# Reshaping a nanobody against a Streptomyces RelE toxin

The target was a RelE family toxin from a type II toxin-antitoxin system of an unclassified Streptomyces.

Target sequence: MNYTIVWHIDALRALRRFADDDPDGVKDVRAAVAALALDARPPGSYAYGPDYARLRIGAYRVTYEINAGQLTITAFHLGRVG

Starting nanobody sequence: EVQLVESGGGLVQPGGSLRLSCAASGRSFSSLNYGWFRQAPGKGRELVASIFNYRGKTYYPDSVEGRFTISRDNAKRMVYLQMNSLRAEDTAVYYCAANAFDGEPDEEDYWGQGTQVTVSS

The predicted pose of the binder on its target:
């Protein structure tokens, strides 16, 4: 049983901004977030209690909520180390 | 652009309490995630409390769970850290941060200048 991936508008805006200067990195971010549907806590993820986690993808960090009751993962913040 | 200014640090005896305040100015106060971090000499910045803008839940690492409480007041544009049962190992500079989730700065976070908390008998 798979999670449904939802992008919060704040994270989508960041994704669009980063795509302007790093489209390959953003492609990798999209792929890694899509893969969370099959494994909400992959290797390299960090837990903030039972409901929140953060995943590093190259220079990018996505922070997301895991809602096991509704089978939904929501990416709500995307950052990049400079 | 967001500016964060911490206050409320000081000297306190073990077992005592302090309340730190973080005044936020600039855009979008209510849409940001807030956290408190601390840094002792020679160590990296350590997350001690988060309040997430998405669904409003809080998170604390085991070292402070049950002793520290983060809260925010959107009308006053303030974030708070209530620290109880303080110990010598809580001595550090405490930072308020917006959209920071670990001690690694990035392009999307904002940090205050810090306020010193010293726990000493």
């Amino acid at each position: 049983m798979n999670y449904t991936i939802v992008w919060h508008i704040d994270a989508l805006r960041a994704l669009r901004r980063f795509a302007d200067d790093d489209p390959d990195g953003v492609k990798d971010v999209r792929a890694a977030v899509a893969a969370l549907a099959l494994d909400a806590r992959p290797p390299g993820s960090y837990a903030y209690g039972p409901d929140y986690a953060r995943l590093r993808i190259g220079a990018y960090r996505v922070t997301y909520e895991i809602n096991a009751g509704q089978l939904t993962i929501t990416a709500f913040h995307l950052g990049r180390v400079g | 652009e967001v500016q964060l200014v911490e206050s409320g640090g000081g000297l306190v005896q073990p077992g005592g309490s302090l309340r730190l305040s973080c005044a936020a100015s600039g855009r979008s106060f209510s849409s940001l995630n807030y956290g408190w971090f601390r840094q002792a000499p020679g160590k990296g910045r350590e997350l001690v409390a988060s309040i997430f803008n998405y669904r409003g839940k809080t998170y604390y690492p085991d070292s402070v769970e049950g002793r520290f409480t983060i809260s925010r007041d959107n009308a006053k544009r303030m974030v708070y850290l209530q620290m109880n049962s303080l110990r010598a190992e809580d001595t550090a500079v405490y930072y308020c941060a917006a959209n920071a989730f670990d001690g690694e700065p990035d392009e999307e976070d904002y940090w205050g200048q810090g306020t010193q908390v010293t726990v000493s008998s």

The site lay mostly on the target's strands, with contributions from helices and loops. The nanobody's CDR2 faced an aromatic patch (target Y48, Y52 and F76) bordered by acidic D51 and E65, while its acid-rich CDR3 met target arginines R17, R54, R61 and R80. Nanobody residues are numbered sequentially, without an antibody numbering scheme.

All structures and binding outcomes here came from computation, not measurement. Each trial altered the baseline, the best design up to that point.

## Trial 1

Replacing three nanobody residues, R55F, K57Y and F101E, was predicted to weaken binding greatly. In CDR2, R55 and K57 had formed salt bridges with target E65 and D51, which neutral rings cannot do. In CDR3, F101 had rested against target R54, T63 and H77. The variant could not be placed reliably, and no single replacement could be blamed.

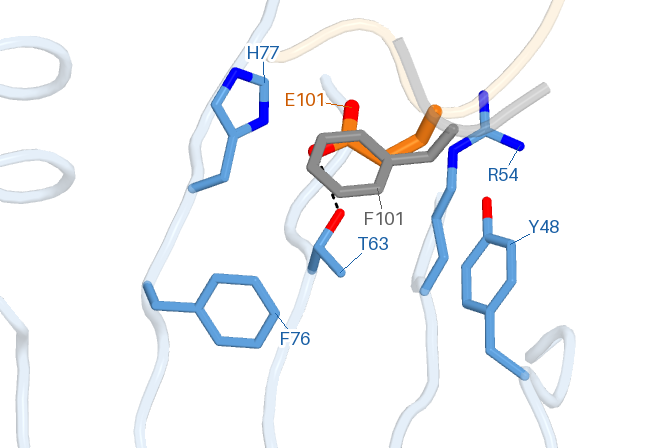
F101E near target Y48, R54, T63 and H77, with the old side chain gray, the new one orange and target residues blue. In every panel, a dashed line is a polar contact in that particular model; the discussion ignores those that don't recur across predictions.

## Trial 2

With F52Y in CDR2, the modelled interface deteriorated sharply. The phenylalanine had nestled among target Y48, Y52 and F76; tyrosine kept the latter two but lost Y48. This aromatic patch may have had no room or hydrogen-bonding partner for an added hydroxyl.

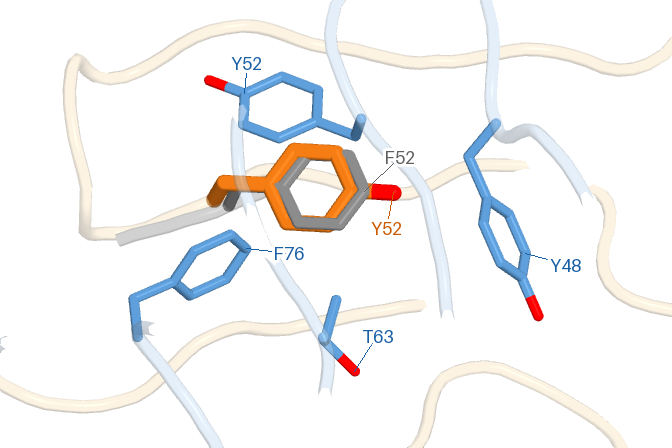
F52Y among target Y48, Y52, T63 and F76.

## Trial 3

Together, F52Q, R55H and D102T were expected to hurt badly. They put a polar amide at the target's aromatic patch, a mostly uncharged histidine opposite target E65, and a neutral threonine where an aspartate had paired with target R54. No dependable binding geometry emerged to help separate their effects.

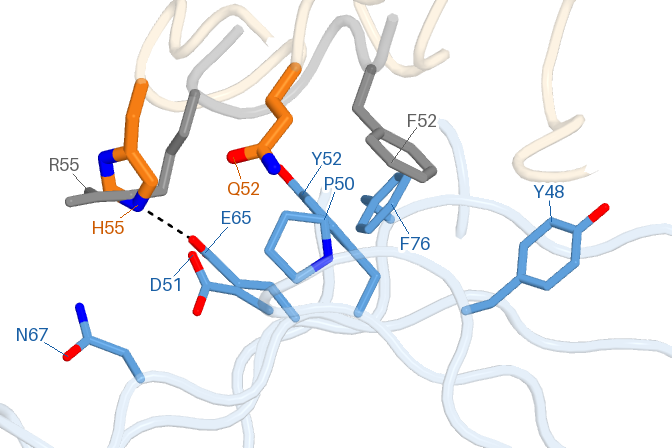
F52Q and R55H near target Y48, Y52, E65 and F76.

## Trial 4

The combination S31P, F52L and F101D was predicted to destabilize the complex severely. S31 in CDR1 had only grazed target D10, whereas both phenylalanines had made substantial contacts. Losing their rings was a plausible cause, though proline could also have distorted CDR1, and the variant's placement was too uncertain to tell.

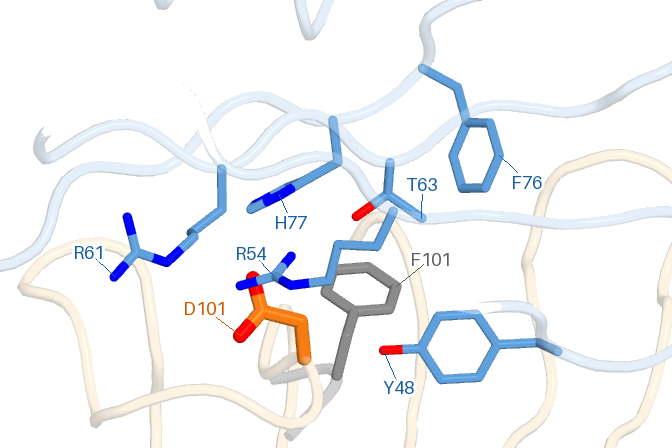
F101D laid onto the baseline's pose, near target R54, T63 and H77.

## Trial 5

G56Y, in CDR2, reduced predicted binding. The glycine had brushed target Y52, and the tyrosine found no consistent partner. Nanobody Y54 also lost its hydrogen bond to target T74, and Y59 its contact with target G49. The loop may have needed glycine's flexibility.

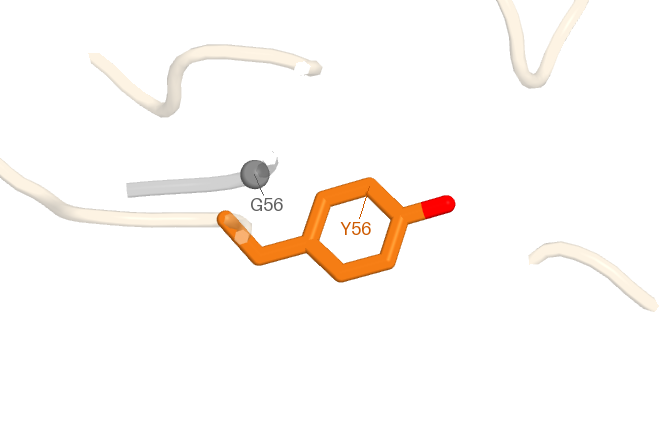
G56Y, with no target residue close enough to be drawn.

## Trial 6

Predicted binding fell steeply with N53T, R55L and E107D. N53 had been marginal, near target D10 and F76. Leucine removed the charge facing target E65, while aspartate shortened a CDR3 residue that had held target R80 through a salt bridge and a backbone hydrogen bond. Without a trustworthy model of the complex, the cause stayed open.

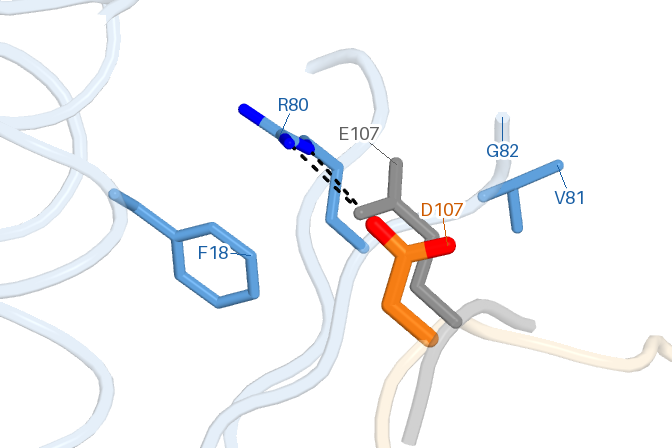
E107D near target F18, R80, V81 and G82.

## Trial 7

N33P, Y54I and F101Y were collectively predicted to weaken binding by a wide margin. N33 in CDR1 had lightly met target F76 and H77. Isoleucine removed a CDR2 ring that had spanned target H8, E65, T74 and F76, and tyrosine added a hydroxyl to the ring beside target T63. The resulting arrangement was unresolved, as was each replacement's share.

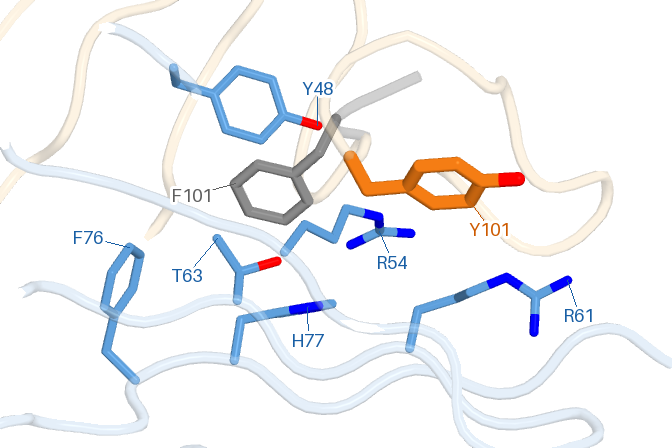
F101Y laid onto the baseline's pose, near target R54, T63 and H77.

## Trial 8

On its own, F101L was expected to hurt. Leucine kept the backbone hydrogen bond to target Y48 and leaned against that residue, but gave up target R54, T63 and H77. Despite new contacts elsewhere, nanobody E107 also lost its backbone bond to target R80. A smaller hydrophobic group apparently could not cover the same surface as the flat ring.

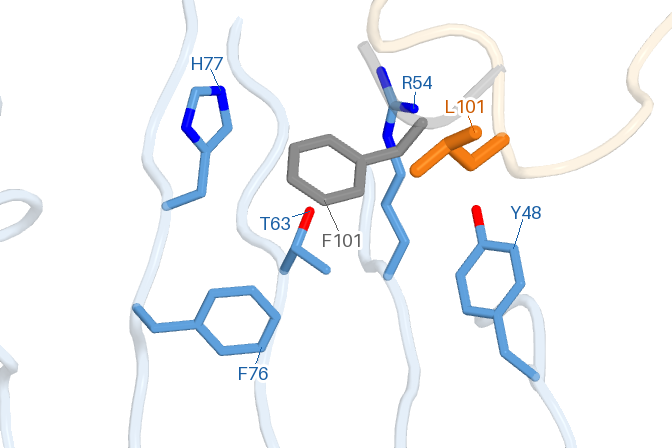
F101L near target Y48, R54, T63 and H77.

## Trial 9

D106Y, in CDR3, was predicted to strengthen binding. The aspartate had formed a salt bridge with target R54 and touched R80 and V81; tyrosine instead lay against target R61, G79 and V81. Nanobody P105 gained a backbone hydrogen bond to target G82, and Y59 a hydrogen bond to target Y46. Ring packing and these bonds seemingly outweighed the lost salt bridge and a few other contacts. D106Y entered the baseline.

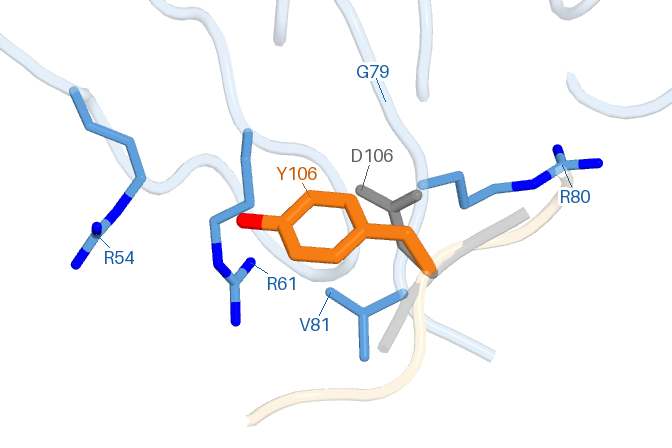
D106Y near target R54, R61, G79, R80 and V81.

## Trial 10

The modelled interface deteriorated greatly with Y54G. The nanobody's tyrosine had covered target H8, E65, T74 and F76 and made a backbone hydrogen bond to target Y52; glycine only skimmed that last residue. The nanobody shifted, and its distant E104 lost target R61 and V81, suggesting that the ring had helped position the whole binder.

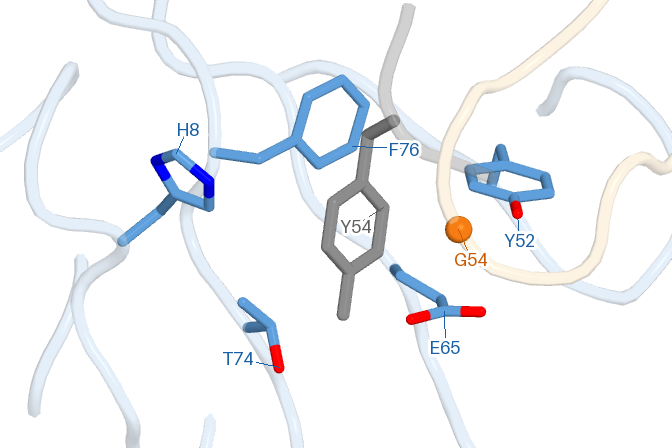
Y54G near target H8, Y52, E65, T74 and F76.

## Trial 11

Predicted binding improved with N99D in CDR3. Both asparagine and aspartate made only glancing contact with target H77, so the contacts did not explain the gain. Negative charge may have suited the basic surface nearby. The replacement was carried forward.

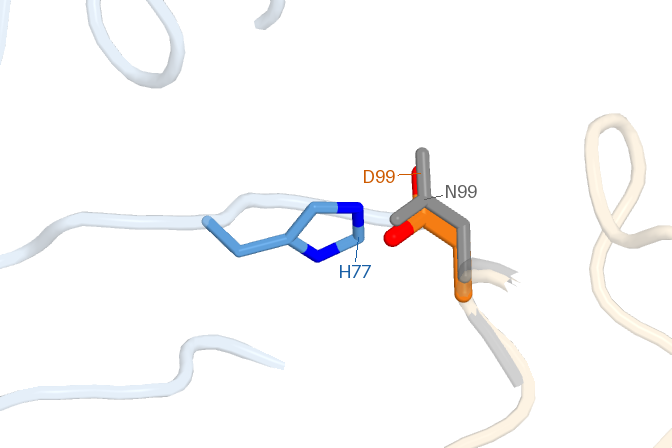
N99D beside target H77.

## Trial 12

Y59L, in CDR2, was predicted to destabilize the complex substantially. Tyrosine had hydrogen-bonded to target Y46 and pressed against Y46 and Y48. Leucine reached target Y48 and Y52 but could not supply that bond. The disruption appeared to spread, as nanobody F52 parted from those same two rings and Y54 lost its backbone bond to target Y52.

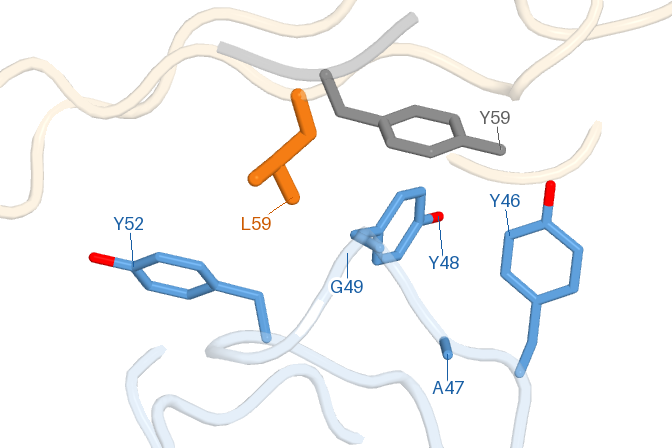
Y59L near target Y46, Y48, G49 and Y52.

## Trial 13

Combining K57R, D99E and D102F greatly reduced predicted binding. R57 paired with target E65 as well as D51, and E99 hydrogen-bonded to target H77. F102, however, traded salt bridges with target R54 and R61 for packing against Y48 and R54, while nanobody F101 lost target T63. Crowding in CDR3 was one possible explanation; the new polar contacts did not ensure a better interface.

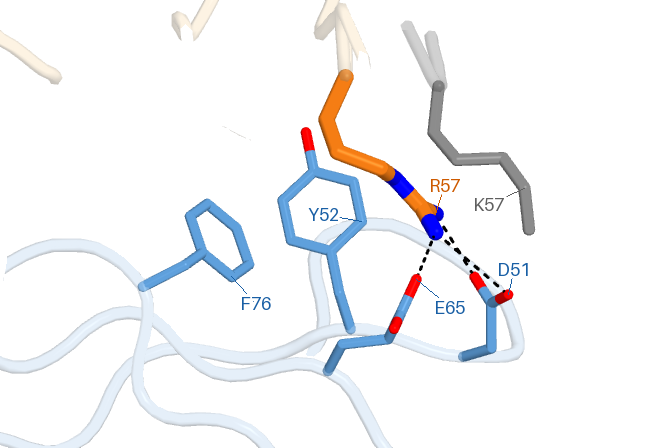
K57R near target D51, Y52, E65 and F76.

## Trial 14

K57R alone left predicted binding essentially unchanged. Arginine preserved lysine's salt bridge to target D51 and contact with target Y52, adding some packing against D51. Either long, positive side chain seemed adequate, which pointed to the CDR3 replacements, or the combination, as the previous trial's problem. The baseline kept lysine.

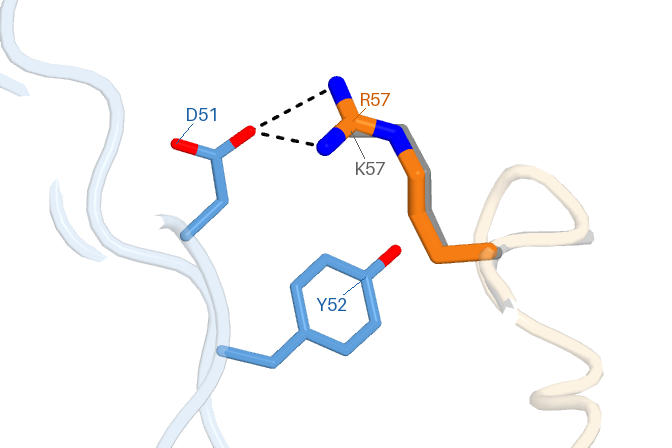
K57R beside target D51 and Y52.

## Trial 15

R55K, K57R and D102S together were expected to help. K55 kept the salt bridge to target E65 and fitted against its side chain, and R57 still paired with target D51. S102 surrendered the salt bridges to target R54 and R61, but nanobody Y106 gained target H77 and Y59 regained target G49. Since K57R alone had been neutral, the gain probably involved one or both of the others. All three joined the baseline.

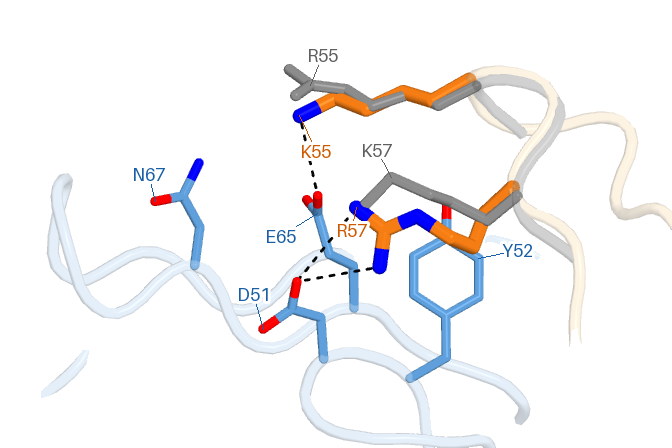
K57R and R55K near target D51, Y52, E65 and N67.

## Trial 16

With F52G, Y59W and E104N, the modelled interface deteriorated drastically. Glycine removed the ring at the target's aromatic patch, tryptophan replaced the tyrosine bonded to target Y46, and asparagine removed the CDR3 charge paired with target R61. Any of these could have mattered, and no convincing complex was obtained.

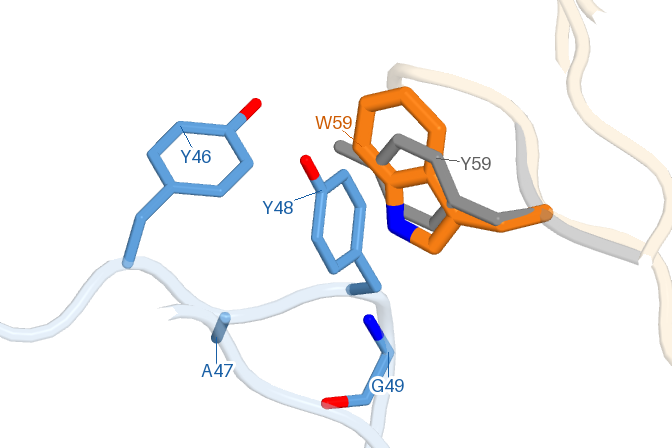
Y59W laid onto the baseline's pose, near target Y46, A47, Y48 and G49.

## Trial 17

F52I, N53H and K55Y were predicted to weaken binding heavily. N53 had scarcely reached target D10, but the other replacements took away the ring among target Y48, Y52 and F76 and the salt bridge to target E65. The nanobody's position became uncertain, and the individual effects could not be untangled.

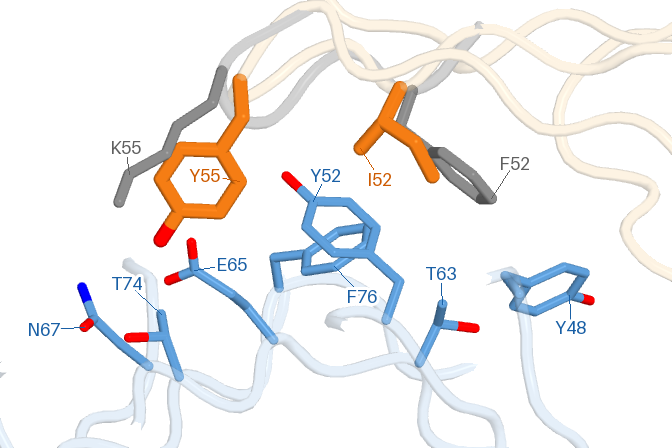
F52I and K55Y laid onto the baseline's pose, near target Y48, Y52, E65 and F76.

## What this target wants

The best design came from trial 15 and carried R55K, K57R, N99D, D102S and D106Y. Its interface was modelled with confidence, and its predicted binding was far better than the start's.

Final nanobody sequence: EVQLVESGGGLVQPGGSLRLSCAASGRSFSSLNYGWFRQAPGKGRELVASIFNYKGRTYYPDSVEGRFTISRDNAKRMVYLQMNSLRAEDTAVYYCAADAFSGEPYEEDYWGQGTQVTVSS

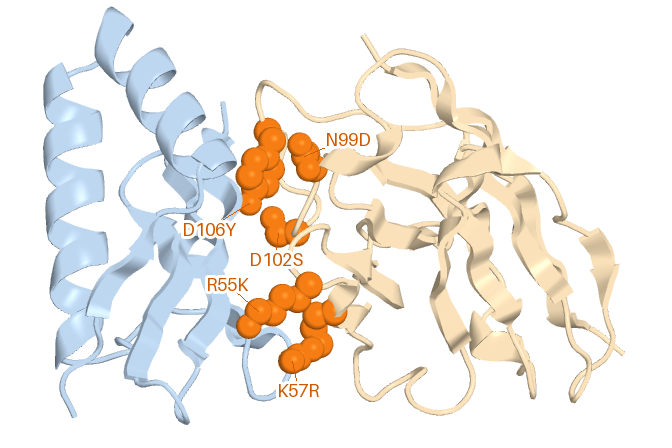
The whole final complex, with the target pale blue, the nanobody pale orange and side chains that differ from the start as orange spheres.

The predictions favored an interface carried by aromatic side chains. In CDR2, that meant phenylalanine at 52 against the target's aromatic patch, tyrosine at 54 across target H8, T74 and F76, and tyrosine at 59 bonded to target Y46. In CDR3, it meant phenylalanine at 101 against target T63 and H77, and tyrosine at 106 against target R61 and V81.

Around these rings, the favored designs matched charges. Positive nanobody residues at 55 and 57 faced target E65 and D51, while glutamates at 104, 107 and 108 faced target R61, R80 and R17, though none of these charges was removed in isolation. Aspartate was preferred to asparagine at nanobody 99. Not every salt bridge was needed, since the best design had tyrosine at 106 and serine at 102 in place of aspartates.

The predictions argued against shrinking the nanobody's rings at 54, 59 or 101, adding a hydroxyl to F52, or putting a bulky residue in place of G56.